Researcher: The target is a DNA-binding protein from Betaproteobacteria: MPPSTMAALEKLGADLAVARLRRHESLKTWSQRLGVTVPTLLRLEAGDPGVGIGILATALWLIGRDAELSQLAAPEHDQGALDKDVRQAIALGKQRAQASAEARMNRRDKEGGEQ

The starting nanobody is: QVQLVESGGGLVQAGGSLRLSCAASGRYVDLYAFGWYRQAPGKQRELVAAIGSDGSTAYGDFVKGRFTISRGNAKNTVYLQMNSLSVEDTAVYYCAAYAGLSIDDDDLTPEAYTYWGQGTQVTVSS

Modeller: Every structure, and every gain or loss described here, is computed rather than measured.

Researcher: Numbering sequentially along each chain, what does Leu101Thr/Thr114Gln in the binder's CDR3 do?

Modeller: It is predicted to improve binding and becomes the template, the best design so far. Thr101 gives up leucine's packing against target His24, but the longer Gln114 settles against target Ala46, which threonine only grazed. Binder Asp106 also gains a hydrogen bond to the backbone of target Leu27, and binder Ala112 meets target Leu42. Neither mutation can be credited alone.

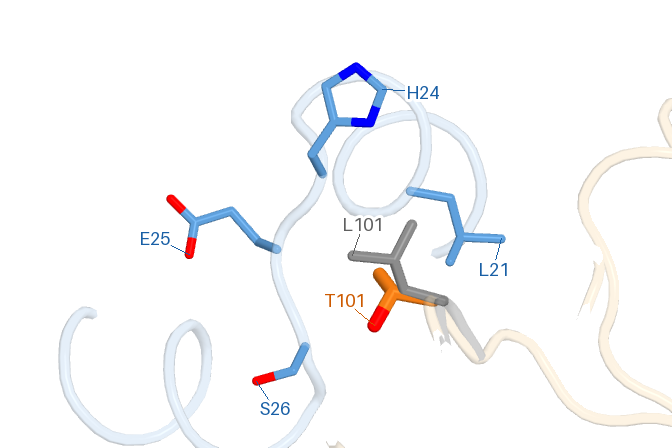
Leu101Thr, with the old side chain gray, the new one orange, and target Leu21, His24, Glu25 and Ser26 blue. Only one of the repeated predictions is pictured each time, with dashes for its possible hydrogen bonds; the text follows the consensus of the predictions, so the two can differ.

Researcher: What about Asp106Glu/Tyr113Trp in the same loop?

Modeller: The calculation disfavors it. Glu106 trades the backbone hydrogen bond for a salt bridge with target Lys28, and binder Ala112 loses target Leu42. Neither aromatic residue at 113 makes a lasting contact. The new charge pair may not repay those losses.

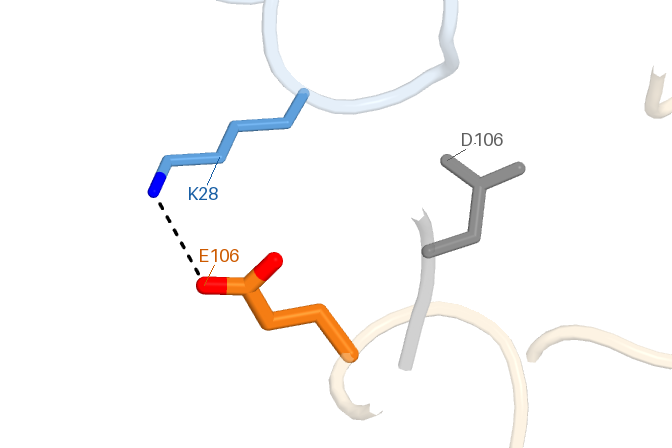
Asp106Glu beside target Lys28, with the old binder laid onto the new pose.

Researcher: And Tyr115Leu, at the end of CDR3?

Modeller: It is expected to reduce affinity sharply, and no reliable binding arrangement emerges. Tyr115 only brushes target Ala14, so its contacts do not explain so large a loss.

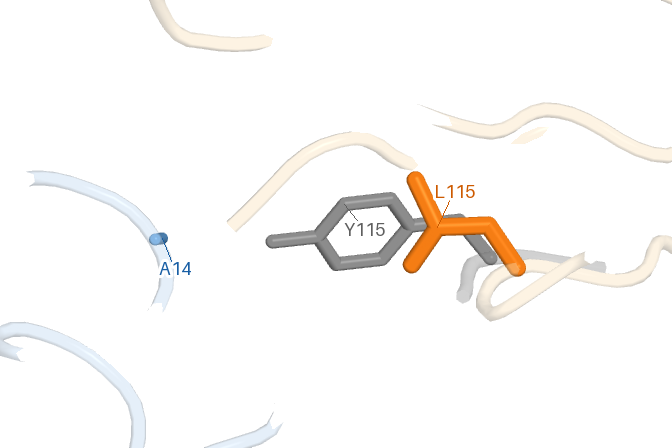
Tyr115Leu near target Ala14.

Researcher: How does Tyr98Phe in CDR3 fare?

Modeller: The modelled interaction gets weaker. Either ring rests against target Leu27, but binder Ala112 again loses target Leu42. The tyrosine hydroxyl may help position the loop.

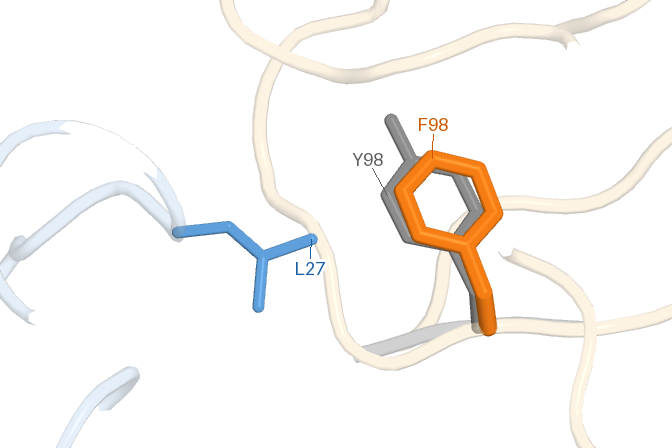
Tyr98Phe beside target Leu27.

Researcher: What does Tyr28Val/Tyr98Pro do across CDR1 and CDR3?

Modeller: It is strongly disfavored by the calculation, leaving the binder's placement uncertain. In the template, Tyr28 covers target Val18 and Tyr98 covers target Leu27. Removing both rings probably sacrifices hydrophobic packing, and proline also constrains the backbone, but the effects cannot be separated.

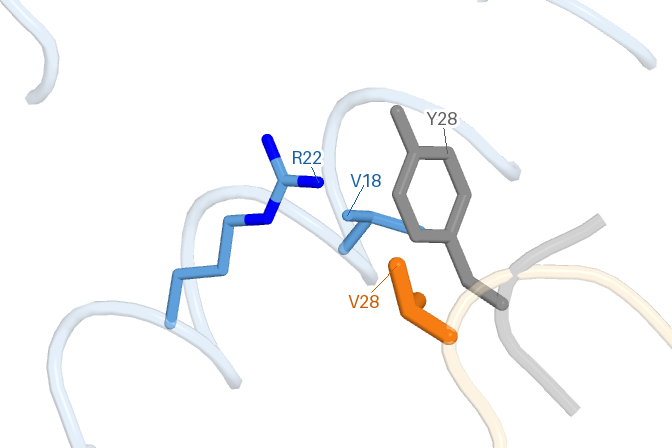
Tyr28Val near target Val18 and Arg22.

Researcher: What happens in the round with Tyr98Phe/Thr101Leu?

Modeller: The pair is predicted to impair binding. Phe98 stays against target Leu27 and Leu101 regains target His24, but the binder loses both the Asp106 hydrogen bond and the Ala112 packing. Restoring leucine does not rescue Tyr98Phe.

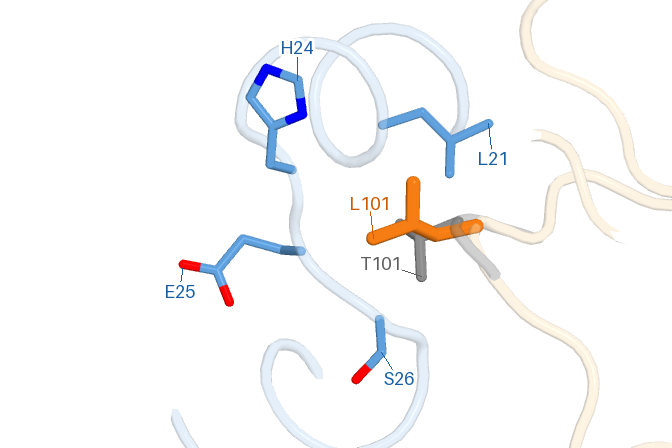
Thr101Leu among target Leu21, His24, Glu25 and Ser26.

Researcher: And Asp106Val alone?

Modeller: Affinity is expected to fall. Valine's side chain cannot hydrogen-bond to the backbone of target Leu27 and finds no steady partner, while binder Ala112 loses target Leu42. This suggests that position 106 benefits from a polar group.

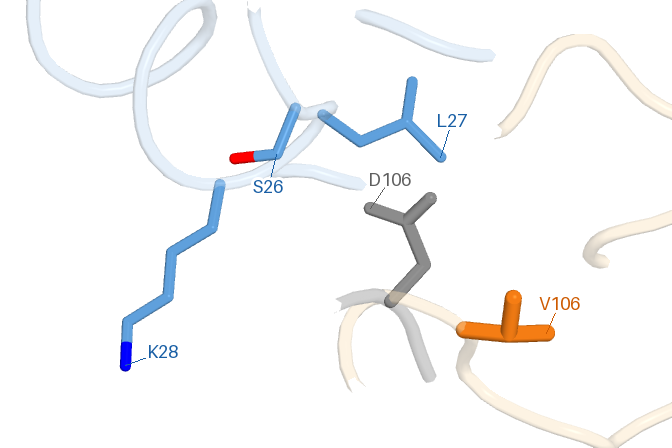
Asp106Val near target Ser26, Leu27 and Lys28.

Researcher: What about Leu31Phe/Thr101Leu?

Modeller: The modelled interaction gets much weaker, with no dependable pose. Leu31 in CDR1 lies against target Leu21, while Thr101 only skims the surface. Since other variants dock with Leu101, crowding by the bulkier Phe31 is plausible, though not isolated here.

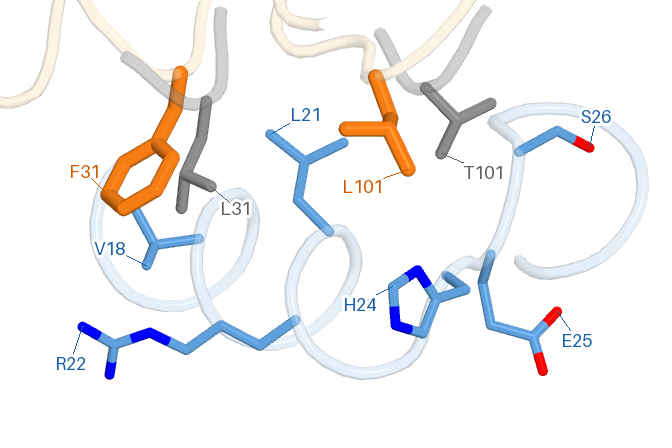
Leu31Phe/Thr101Leu with target Val18, Leu21, Arg22, His24, Glu25 and Ser26.

Researcher: How does Thr101Leu/Ala112Ser compare?

Modeller: It is favored by the calculation and becomes the template. Leu101 touches the target only lightly, as threonine did, and Ser112 loosens alanine's contact with target Leu42. Binder Ala99 also stops packing against target Leu21. The gains are in CDR1: Arg27 and Tyr28 both meet target Ala14, and Arg27 now lies along target Lys11 without their positive charges sitting close. A shift in the binder's seating may explain the benefit.

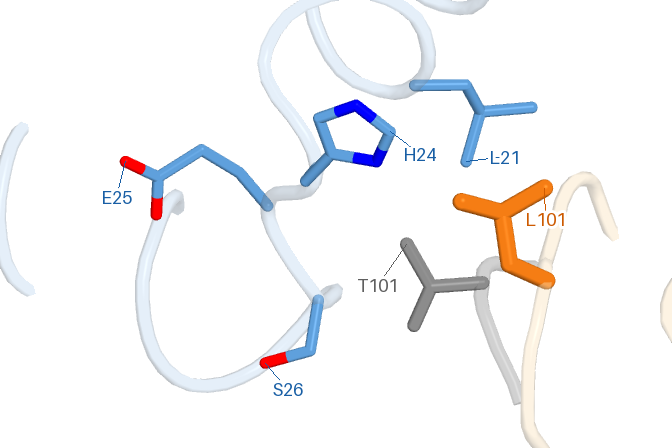
Thr101Leu with target Leu21, His24, Glu25 and Ser26.

Researcher: What does Asp106Glu do on this template?

Modeller: It is expected to enhance affinity and is carried forward. Glu106 keeps aspartate's packing and backbone hydrogen bond at target Leu27, adding contact with target Ser26 and a bond to the backbone of target Lys28. Binder Gln114 loses target Ala46, but the extra reach at 106 seems to outweigh that. The earlier, disfavored glutamate came with Tyr113Trp on another template and formed a salt bridge instead, so context appears to matter.

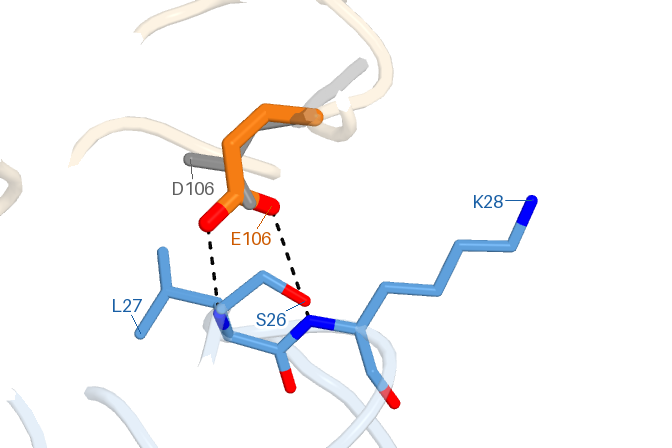
Asp106Glu alongside target Ser26, Leu27 and Lys28.

Researcher: And Ala99Leu/Glu106Thr, both in CDR3?

Modeller: This is predicted to impair binding severely, and the complex cannot be placed with confidence. In the template, Ala99 hydrogen-bonds through its backbone to target Arg20. Leucine may crowd that close approach, while threonine may be too short to reach the target backbone as Glu106 does.

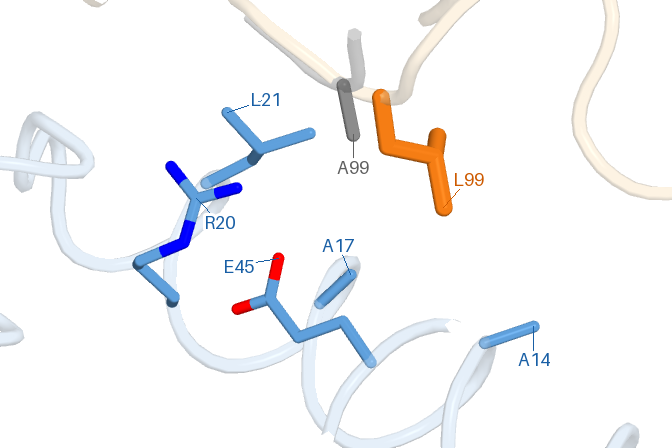
Ala99Leu among target Ala14, Ala17, Arg20, Leu21 and Glu45.

Researcher: What comes of Leu31Arg/Tyr98Lys?

Modeller: The calculation heavily disfavors it and yields no convincing pose. The original side chains sit against target Leu21 and Leu27, respectively. Those hydrophobic partners probably offer little compensation for taking charged groups out of water.

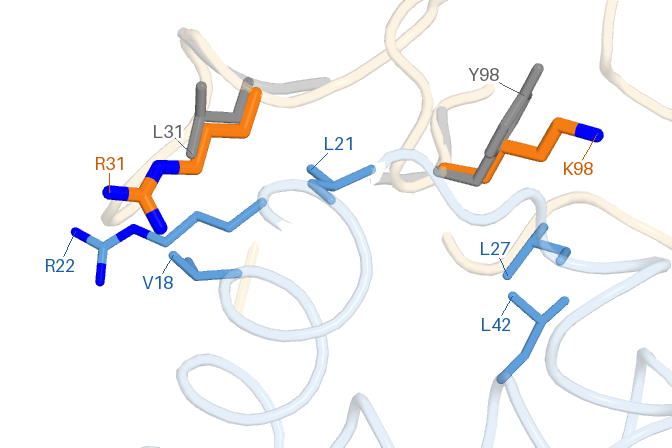
Leu31Arg/Tyr98Lys laid onto the earlier design's pose, with target Val18, Leu21, Arg22, Leu27 and Leu42.

Researcher: And the round with Tyr98Ser/Leu101Ser?

Modeller: Expected affinity drops steeply, and the docking is again uncertain. Serine is probably too small and polar to replace Tyr98 against target Leu27. Leu101 has only glancing contact with target Leu21 and His24, but its replacement may contribute too.

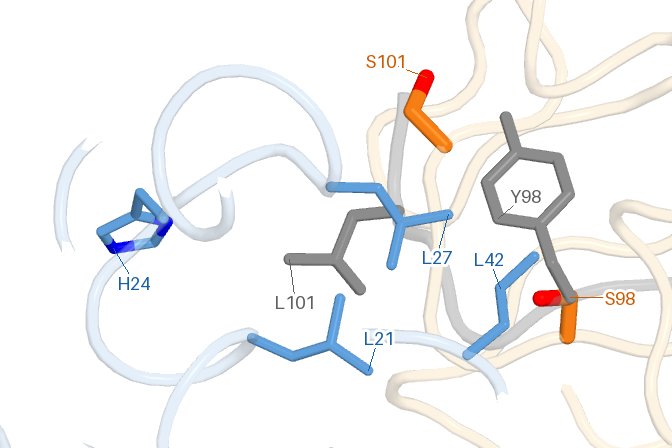
Tyr98Ser/Leu101Ser with target Leu21, His24, Leu27 and Leu42.

Researcher: What about Ser112Asn/Tyr113Trp?

Modeller: The modelled interaction gets stronger, making this the template. Asn112 nestles against target Val38, which serine only grazed, while Trp113, like tyrosine, just brushes target Leu42. Binder Glu111 gains target Pro39, and binder Gln114 recovers target Ala46. Together, the mutations appear to seat this stretch of CDR3 more closely against the target's helical surface.

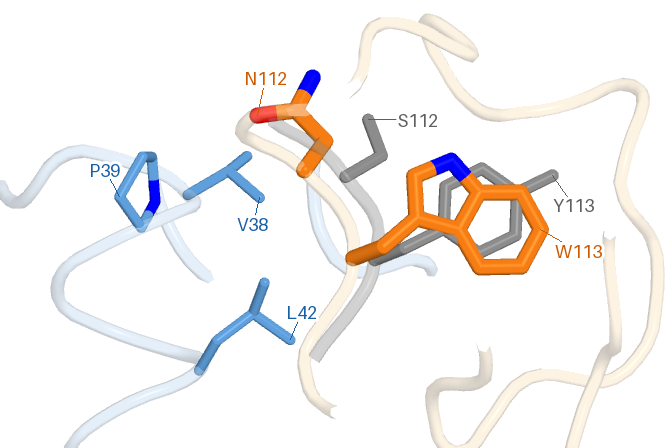
Ser112Asn/Tyr113Trp near target Val38, Pro39 and Leu42.

Researcher: How does Tyr98Arg/Asn112Ser fare?

Modeller: It is predicted to impair binding greatly. Arg98 still lies against target Leu27, but Ser112 loosens the contact with target Val38, and binder Glu111 loses target Pro39. Both that looser fit and a charge replacing the aromatic ring could contribute.

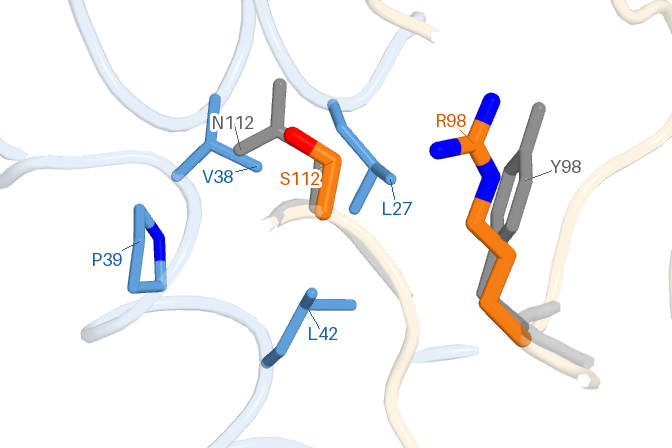
Tyr98Arg/Asn112Ser with target Leu27, Val38, Pro39 and Leu42.

Researcher: And Tyr28Asp in CDR1?

Modeller: It is expected to reduce affinity. Tyr28 spans target Ala14 and Val18 and hydrogen-bonds to target Asp15. Aspartate retains only a faint contact with Val18, and its charge may be unwelcome near Asp15. Binder Gln114 also loses target Ala46, and the template stays as it is.

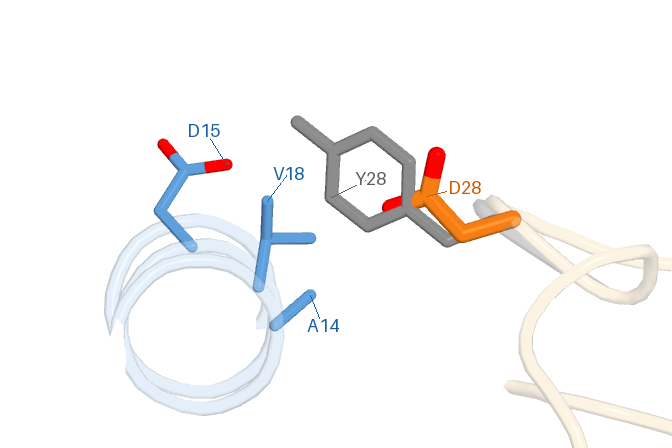
Tyr28Asp near target Ala14, Asp15 and Val18.

Researcher: Which design ranks highest overall?

Modeller: The one carrying Asp106Glu/Ala112Asn/Tyr113Trp/Thr114Gln relative to the start. It is predicted to bind far better, with a confidently modelled interface: QVQLVESGGGLVQAGGSLRLSCAASGRYVDLYAFGWYRQAPGKQRELVAAIGSDGSTAYGDFVKGRFTISRGNAKNTVYLQMNSLSVEDTAVYYCAAYAGLSIDDEDLTPENWQYWGQGTQVTVSS

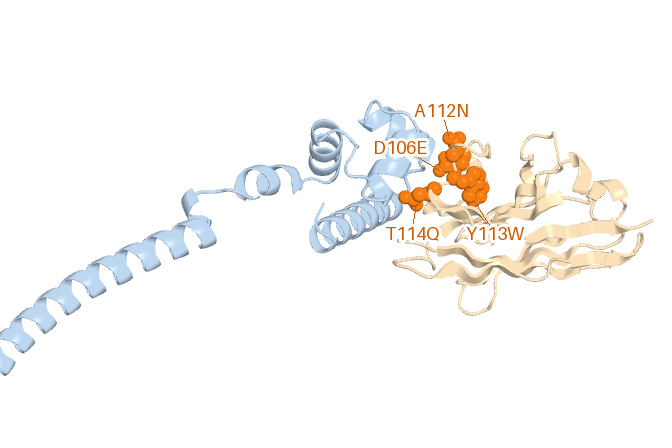
The whole final complex, with the target pale blue, the binder pale orange and side chains that differ from the start as orange spheres.

Researcher: So what does this target want from a binder?

Modeller: The predictions favor hydrophobic packing supported by well-placed hydrogen bonds. In CDR1, that means Arg27 along target Lys11 and Ala14, Tyr28 covering target Ala14 and Val18 while bonding to Asp15, and aliphatic Leu31 against target Leu21.

In CDR3, they favor Tyr98 against target Leu27, small Ala99 with its backbone bonded to target Arg20, and a long polar Glu106 reaching the backbone of target Leu27 and Lys28. Binder Glu111, Asn112 and Gln114 cover target Pro39, Val38, Leu42 and Ala46, although the mutations at 112 to 114 are favored only as members of pairs.

The predictions argue against replacing the binder's tyrosines at 28, 98 or 115, even where direct contact is slight, and against valine at 106. On the less certain evidence of paired mutations, they also discourage extra bulk at 31 or 99 and positive charge at 31 or 98.